# Fitting an antibody to the helix and strand of a putative quinol monooxygenase

A surface that mixes charged side chains, nonpolar patches and exposed backbone poses a chemical problem: a binder has to cover the nonpolar parts while giving polar groups partners in place of the water they lose. Here that surface belonged to a putative quinol monooxygenase from Paenibacillaceae, and the binder was an antibody Fv. All structures and outcomes below were computational, predicted by a model and not measured in an assay.

Target sequence: MIIIHADLNVLPDKKEAFLEAVKPLIRASQAEKGCIRYTLMHEVGEEKLIYTFVEEWEDQAALDFHNATDHFITFDKLVPSLTSGKTMKVLTTTDTK

Starting design: VH: EVQLQQSGPELVKPGASVKISCKASGYTGNVLRINWMKQSPEKSLEWIGEINTYSGKTTDNQKFKAKATLTVDKSSSTAYMQLKSLTSEDSAVYYCARDNFKYWGQGTSVTVSS VL: DIVLTQSPASLAVSLGQRATISCRASESLLLQGLNPLQWYQQKPGQPPKVLIYAGSSLYSGVPARFSGSGSGTDFSLNIHPVEEDDIAMYFCQQVLDKPVTFGGGTKLEIK

Structure prediction before any mutation:
Amino acid sequence: MIIIHADLNVLPDKKEAFLEAVKPLIRASQAEKGCIRYTLMHEVGEEKLIYTFVEEWEDQAALDFHNATDHFITFDKLVPSLTSGKTMKVLTTTDTK
Amino acid sequence: EVQLQQSGPELVKPGASVKISCKASGYTGNVLRINWMKQSPEKSLEWIGEINTYSGKTTDNQKFKAKATLTVDKSSSTAYMQLKSLTSEDSAVYYCARDNFKYWGQGTSVTVSS
Amino acid sequence: DIVLTQSPASLAVSLGQRATISCRASESLLLQGLNPLQWYQQKPGQPPKVLIYAGSSLYSGVPARFSGSGSGTDFSLNIHPVEEDDIAMYFCQQVLDKPVTFGGGTKLEIK
């Protein structure tokens, strides 16, 4: 299983546009066969426009398929216009062998 | 604090190769994408390509595909760019950048002297 | 490849006046109501520093006297009032399609 935390620093004047753009991405990603979890989260706090995708994929093939989908590619092209930056943490389980 | 630290300046002869490093410091997470740029002496900027530090996958500017090779050492969070068959036209400052070009390295000057 | 044409190549402006730098794209940058165009300031011996994302979104910590406008193919960076600290090179950049491309740059001087 592959776990992804992707933090996006949303531009202050693009919050509404960002939240609208992620809805079709989330819906289509959750429909993918290899998708275990696909959610957008925001930390409870007063100052942050940091939104985190929490993703869980069955295996590398599932993640590779996701990265080639139209819904991912379309969203990825919007990221430079909606955010000032993106960071990502990728974790894999070691006990599935 | 997130910083990109590049290797020092290079003075090389025509036909040689050089390998420039770009290391993230002050950060313990994954570095997703590193972009590389060339800035010519007349100050024009050109994008060379990007590398995904998780997969090692690159997207290269066709103009630089024969000139530059992008690699990554995942264990040290260090990206590399190798420039080969150097000519005077390759003399420039080279930059790495990340996070939608938010963070830039300090630049690496490459001088090819005949 | 998307070509970005900046004008003017150099600009001399009195302190307190307005500086306007133009960036024209060879094709529309508009994507779903957004314009993936960025503006940079570069001082001698330093890397570029981002000022503007998405054509008009001011990056955190950048003074409000910088502003970006435009859509599609025509974009402008405005500096008003111009201060001595603004002496630098300025670049536009598109991040819509790869290869990522930059404008040729504009040198701002104080007269």
């Amino acid at each position: 299983m592959i776990i992804i935390h992707a933090d996006l620093n949303v531009l202050p004047d693009k919050k509404e546009a960002f939240l609208e753009a992620v809805k079709p991405l989330i819906r289509a990603s959750q429909a993918e066969k290899g998708c275990i979890r696909y959610t957008l989260m925001h930390e409870v706090g007063e100052e942050k426009l940091i939104y985190t995708f929490v993703e869980e994929w069955e295996d590398q093939a599932a993640l590779d398929f996701h990265n080639a989908t139209d819904h991912f590619i379309t969203f990825d092209k919007l990221v430079p216009s909606l955010t000032s930056g993106k960071t990502m943490k990728v974790l894999t389980t070691t006990d599935t062998k | 604090e997130v910083q990109l630290q590049q290797s020092g300046p290079e003075l090389v002869k025509p036909g040689a190769s050089v390998k420039i490093s770009c290391k993230a410091s002050g950060y313990t997470g994954n570095v997703l994408r590193i972009n590389w740029m060339k800035q010519s002496p007349e100050k024009s900027l050109e994008w060379i390509g990007e590398i995904n530090t998780y997969s090692g996958k690159t997207t290269d500017n066709q103009k630089f595909k024969a000139k530059a090779t992008l690699t990554v050492d995942k264990s040290s969070s260090t990206a590399y760019m190798q420039l080969k068959s150097l000519t005077s036209e390759d003399s420039a400052v080279y930059y790495c950048a990340r996070d939608n070009f938010k963070y830039w390295g300090q630049g690496t000057s490459v001088t090819v002297s005949s | 490849d998307i070509v970005l044409t900046q004008s003017p190549a150099s600009l001399a402006v009195s302190l307190g006046q307005r500086a306007t730098i133009s960036c024209r794209a060879s094709e529309s940058l508009l994507l779903q109501g957004l314009n993936p165009l960025q503006w940079y300031q570069q001082k001698p011996g330093q890397p570029p520093k981002v000022l503007i994302y998405a054509g008009s979104s001011l990056y955190s910590g950048v003074p409000a006297r910088f502003s970006g406008s435009g859509s599609g193919t025509d974009f402008s960076l405005n500096i008003h009032p111009v201060e001595e600290d603004d002496i630098a090179m300025y670049f536009c950049q598109q991040v819509l399609d790869k290869p990522v491309t930059f404008g040729g740059g504009t040198k701002l001087e104080i007269k």

Residues were numbered sequentially along each chain, not by an antibody convention. At the start, VL lay against the target helix from Lys77 to Leu82 and the loop from Leu11 to Lys14. VH touched the helix at Asp76 and Pro80 and reached a target strand at Lys89 and Val90.

## 1. VH Lys102Tyr

VH Lys102Tyr, in CDR-H3, ranked better than the starting design and was carried forward. The lysine had only grazed target Asn9 and Ser84. Tyrosine rested against target Leu11 and Ser84 and hydrogen-bonded to the Pro80 backbone, suggesting that a ring with a polar tip suited this spot better than a flexible cation.

Nearby, VH Arg98 gained a hydrogen bond to the target Lys86 backbone, and VH Asn100 switched its backbone partner from target Pro80 to Ser84. VH Lys57 formed a salt bridge with target Asp64, while VL Leu34 lost some packing.

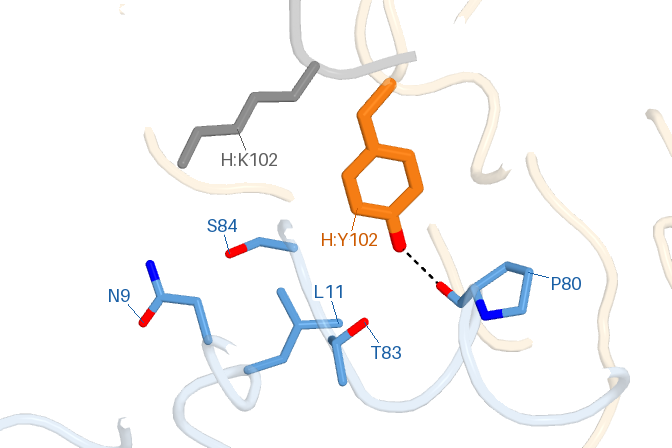
VH Lys102Tyr, with the old side chain in gray, the new one in orange, and target Asn9, Leu11, Pro80, Thr83 and Ser84 in blue. The close-ups each come from a single predicted structure, whose polar contacts are dashed; the text goes by what most predictions agree on, which may be fewer bonds.

## 2. VL Pro36Tyr

VL Pro36Tyr, in CDR-L1, ranked far worse than the best design so far. Proline had made only glancing contact with target Lys77 and Ser81. With tyrosine, the complex could not be modelled reliably, so there were no new contacts to interpret. The ring may have been too large for the space beside the helix.

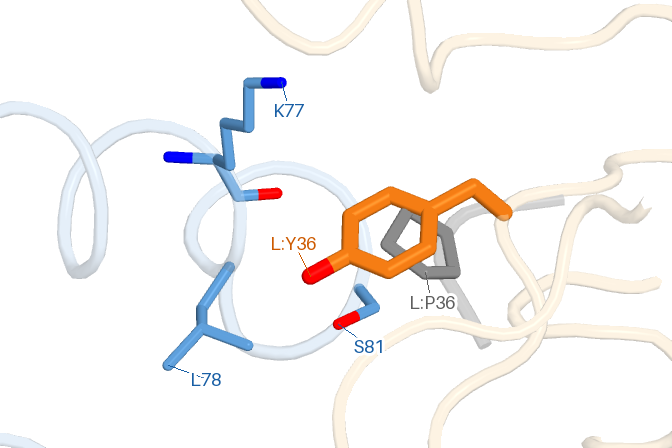
VL Pro36Tyr beside target Lys77, Leu78 and Ser81.

## 3. VH Asn100Ser

VH Asn100Ser, in CDR-H3, was favored by the calculation and joined VH Tyr102 in the best design so far. Serine kept the packing against target Pro80 but gave up asparagine's hydrogen bond to the Ser84 backbone.

The gains lay around it: VH Leu32 met target Thr87, VH Arg98 met target Gly85, and VH Asp99 hydrogen-bonded to the target Lys86 backbone. The smaller side chain may have let these loops settle against the strand, outweighing the loss of the VH Lys57 salt bridge and of packing between VH Asn30 and target Lys89.

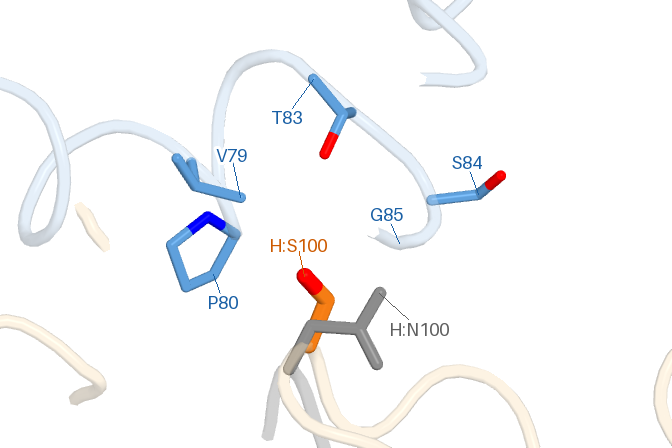
VH Asn100Ser with target Val79, Pro80, Thr83, Ser84 and Gly85.

## 4. VH Asn30Leu

VH Asn30Leu, in CDR-H1, ranked about level with the best design so far and was not kept. Asparagine had hydrogen-bonded to the target Val90 backbone and, through its own main chain, to that of Met88. Leucine instead leaned on target Thr87, while VH Tyr27 and Val31 lost packing. An unfavorable approach between VH Arg33 and target Lys86, both positive, also disappeared, so gains and losses may have cancelled.

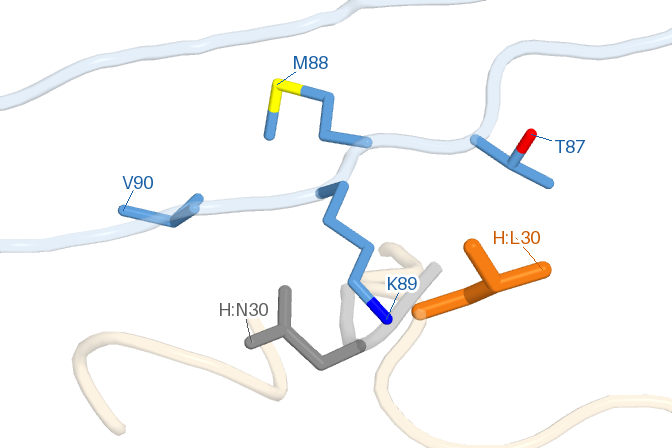
VH Asn30Leu alongside target Thr87, Met88, Lys89 and Val90.

## 5. VL Asn35Arg

The calculation was essentially indifferent to VL Asn35Arg, in CDR-L1, and asparagine stayed. Both side chains merely brushed target Ser81, and the added charge found no partner. Elsewhere, VH Ser100 gained a hydrogen bond to the target Thr83 backbone while VL lost some packing along the helix.

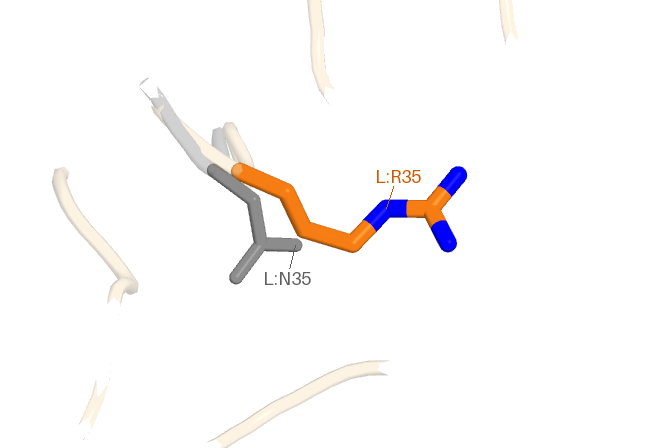
VL Asn35Arg, with no target residue near enough to be drawn.

## 6. VL Tyr53Gln

The framework replacement VL Tyr53Gln gave a poorer predicted binder and was dropped. Tyrosine had covered target Leu11, Asp13 and Lys14 and hydrogen-bonded to Asp13. Glutamine retained Leu11 but turned its hydrogen bonding to the backbone of target Pro80 and Thr83.

VH gained some contacts but lost the strand contacts acquired in design 3. The new hydrogen bonds apparently could not make up for that shift and for the removal of a broad ring from the target loop.

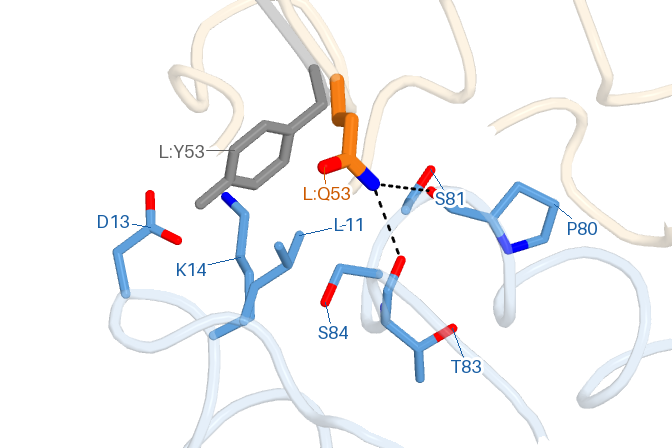
VL Tyr53Gln among target residues including Leu11, Asp13, Lys14, Pro80 and Thr83.

## 7. VH Tyr102Ile

VH Tyr102Ile was disfavored by the calculation, so tyrosine remained. Isoleucine still lay against target Ser84 but lost both the Leu11 packing and the hydrogen bond to the Pro80 backbone. Although VH Ser100 gained a bond to the target Thr83 backbone, a shorter, branched hydrocarbon seemed unable to span the site as tyrosine had.

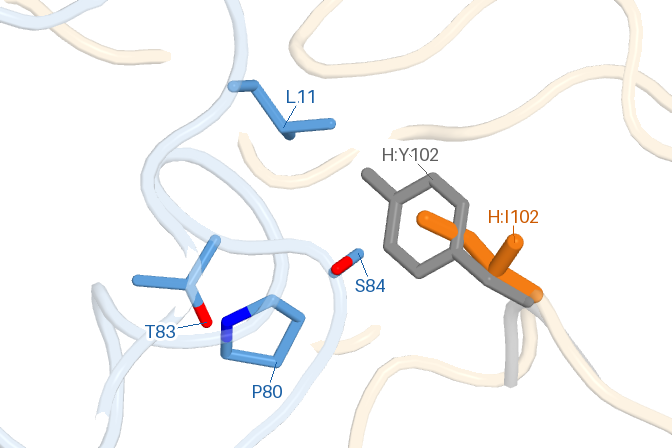
VH Tyr102Ile with target Leu11, Pro80, Thr83 and Ser84.

## 8. VL Leu34Ile

VL Leu34Ile, in CDR-L1, left the ranking about unchanged and was not adopted. Either isomer nestled against target Leu78 and Leu82, although VL Ala54 lost its packing with target Ser81. This nonpolar patch of the helix appeared to accept both branching patterns.

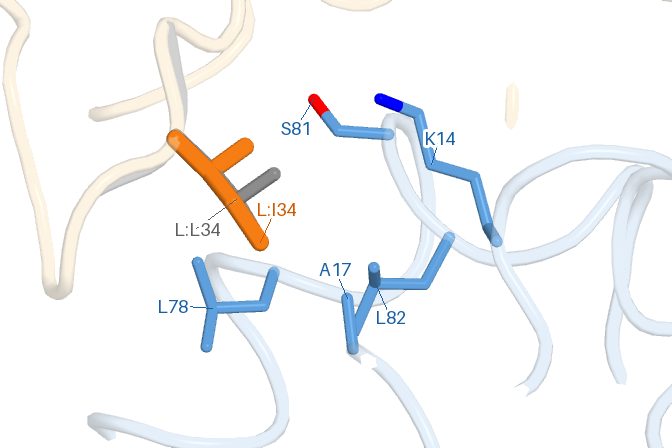
VL Leu34Ile near target Lys14, Ala17, Leu78, Ser81 and Leu82.

## 9. VL Asp97Gln

VL Asp97Gln, in CDR-L3, was neither favored nor disfavored, and aspartate was retained. It had formed a salt bridge with target Lys77, whereas glutamine made no lasting target contact. The contacts alone did not explain the tie. One possibility was that the ion pair's attraction barely repaid the cost of taking water away from its charges.

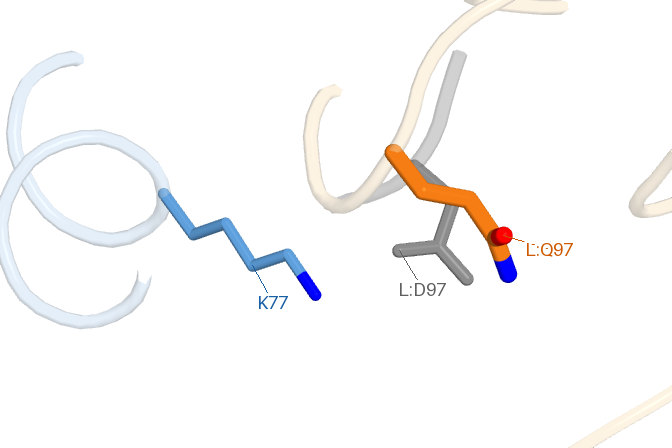
VL Asp97Gln and target Lys77.

## 10. VH Val31Leu

VH Val31Leu, in CDR-H1, produced a comparable predicted binder and was not carried forward. Both residues lay against target Met88 and Val90 and shared a main-chain hydrogen bond with Met88. VH Tyr102 added packing with target Pro80, but the extra carbon seemed to offer little where valine already made the same strand contacts.

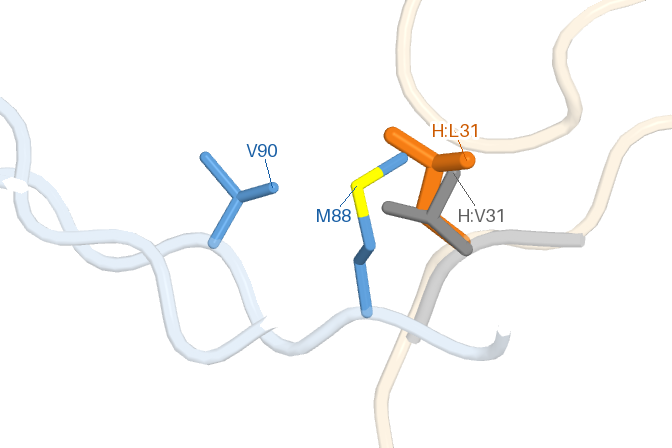
VH Val31Leu beside target Met88 and Val90.

## 11. VH Tyr102Asp

VH Tyr102Asp was strongly disfavored and was discarded. Aspartate only skimmed target Ser84, losing tyrosine's packing and its bond to the Pro80 backbone. CDR-H1 also lost contacts with target Thr87 and Val90. A short carboxylate was probably a double mismatch, costly to bury near a leucine and unable to donate a hydrogen bond to a backbone carbonyl.

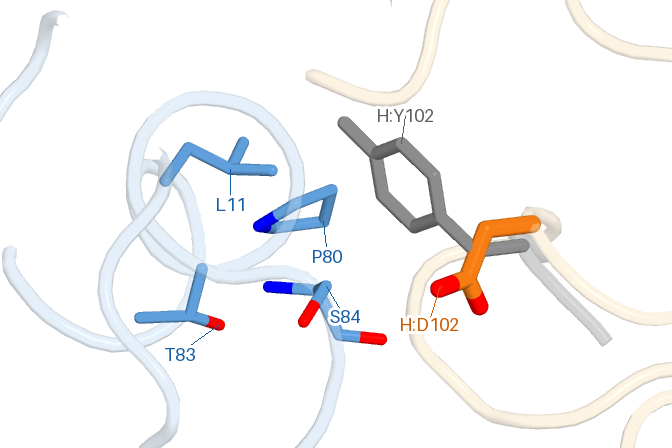
VH Tyr102Asp with target Leu11, Pro80, Thr83 and Ser84.

## 12. VH Tyr102Phe

VH Tyr102Phe ranked worse, leaving the best design so far in place. Phenylalanine preserved the packing against target Leu11 and Ser84 but lacked the hydroxyl that had bonded to the Pro80 backbone. CDR-H1 also rearranged: VH Val31 lost its main-chain pairing with target Met88, and VH Leu32 paired with target Lys86. Since the designs differed only by that hydroxyl, it probably mattered both for its own bond and for positioning VH along the strand.

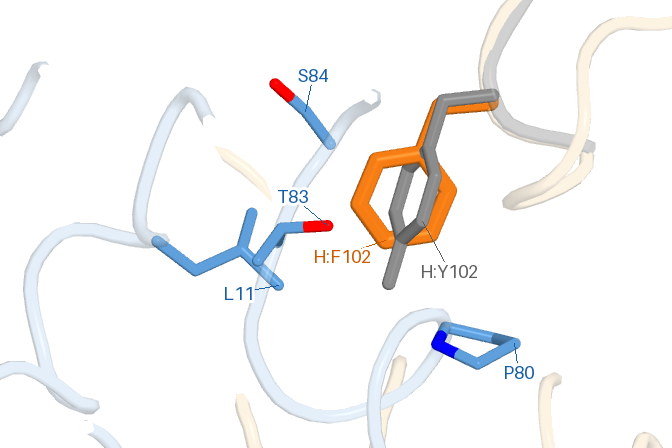
VH Tyr102Phe with target Leu11, Pro80, Thr83 and Ser84.

## 13. VL Pro36Trp

VL Pro36Trp was a far poorer predicted binder and was set aside. Proline had sat at the edge of contact with target Lys77 and Ser81, and tryptophan, like tyrosine before it, yielded no dependable arrangement of the complex. Together they suggested that light contact did not mean there was room for a large ring.

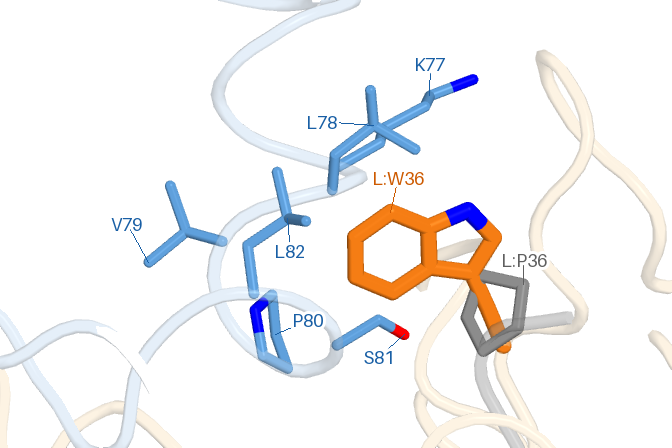
VL Pro36Trp laid onto the earlier design's pose, with target residues Lys77 through Leu82.

## 14. VL Pro36Ala

VL Pro36Ala ranked about the same as the best design so far, which kept its proline. Of proline's faint contacts with target Lys77 and Ser81, alanine retained only Ser81. VH lost contacts with target Val90, but gained a bond to the Thr83 backbone and shed the like-charge approach to Lys86. The tolerance of alanine pointed to bulk, more than loss of proline's rigidity, as the likely trouble with the aromatic replacements.

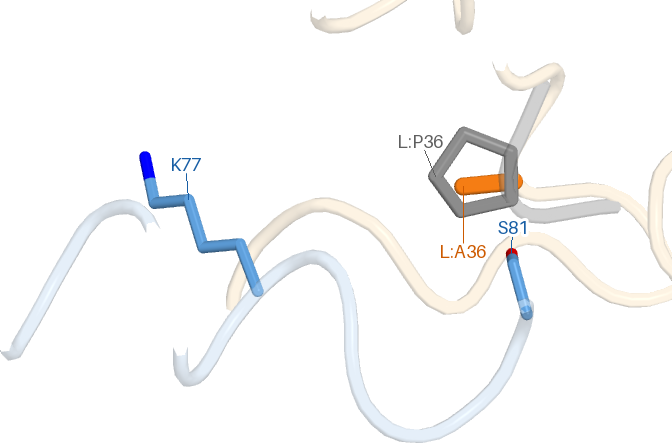
VL Pro36Ala beside target Lys77 and Ser81.

## 15. VH Ser100Pro

The calculation disfavored VH Ser100Pro, and serine stayed. Proline itself touched more of the target, adding Ser84 and Gly85 to Pro80. However, the strand contacts gained in design 3 vanished, and VH Asp99 came close to target Asp76, another negative charge. Proline's constrained backbone may have reshaped CDR-H3 at its neighbors' expense.

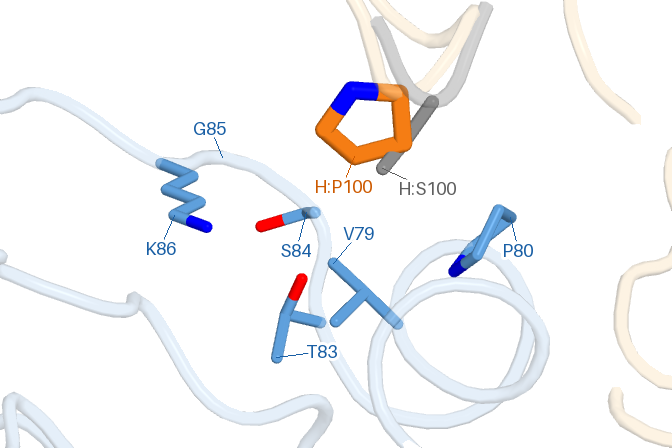
VH Ser100Pro with target Val79, Pro80 and Thr83 through Lys86.

## 16. VL Tyr59Ser

VL Tyr59Ser, in CDR-L2, ranked worse and was not kept. Tyrosine had only grazed target Leu11, and serine made no persistent contact, so the local change explained little. Farther away, VH Ser100 gained a bond to the target Thr83 backbone, but CDR-H1 lost contacts with target Thr87 and Val90. The ring may have helped indirectly to orient the Fv.

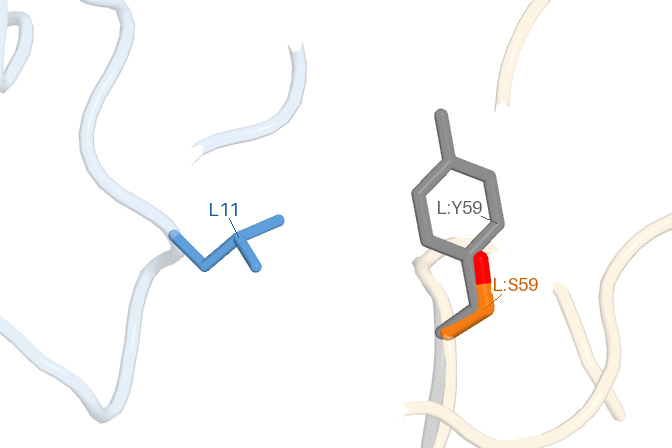
VL Tyr59Ser and target Leu11.

## The final design and what the predictions favored

The best design overall was design 3, carrying VH Lys102Tyr + VH Asn100Ser with VL unchanged. It ranked far better than the start, and its interface was predicted with confidence.

Final design: VH: EVQLQQSGPELVKPGASVKISCKASGYTGNVLRINWMKQSPEKSLEWIGEINTYSGKTTDNQKFKAKATLTVDKSSSTAYMQLKSLTSEDSAVYYCARDSFYYWGQGTSVTVSS VL: DIVLTQSPASLAVSLGQRATISCRASESLLLQGLNPLQWYQQKPGQPPKVLIYAGSSLYSGVPARFSGSGSGTDFSLNIHPVEEDDIAMYFCQQVLDKPVTFGGGTKLEIK

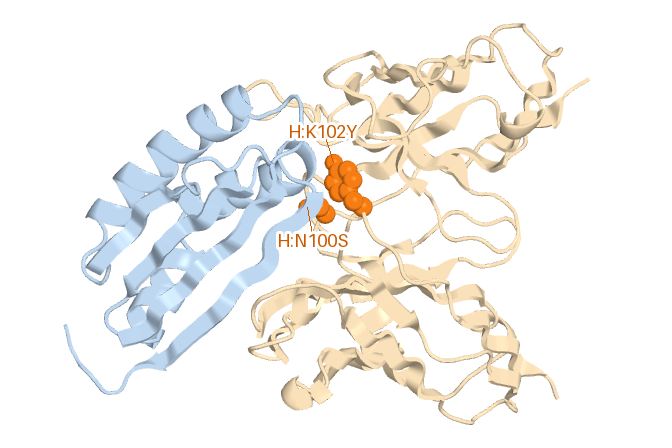
The whole final complex, with the target in pale blue, the binder in pale orange and the side chains that differ from the start as orange spheres.

In CDR-H3, the predictions favored a ring with a hydrogen-bond donor at VH 102, where tyrosine covered target Leu11 and Ser84 and reached the Pro80 backbone. At VH 100 they favored small, unconstrained serine, which apparently let neighboring residues meet the target strand from Gly85 to Thr87. In VL, they preferred tyrosine to glutamine at 53, against the target loop, and to serine at 59.

Either aliphatic residue tried served at VH 31, against target Met88 and Val90, and at VL 34, against target Leu78 and Leu82. The replacements at VH 30, VL 35 and VL 97 made little difference.

The predictions argued most strongly against large aromatics at VL 36 and aspartate at VH 102, and also against proline at VH 100. Overall, they favored tyrosines around target Leu11, small residues close to the helix, and loops placed to hydrogen-bond with the target's exposed backbone.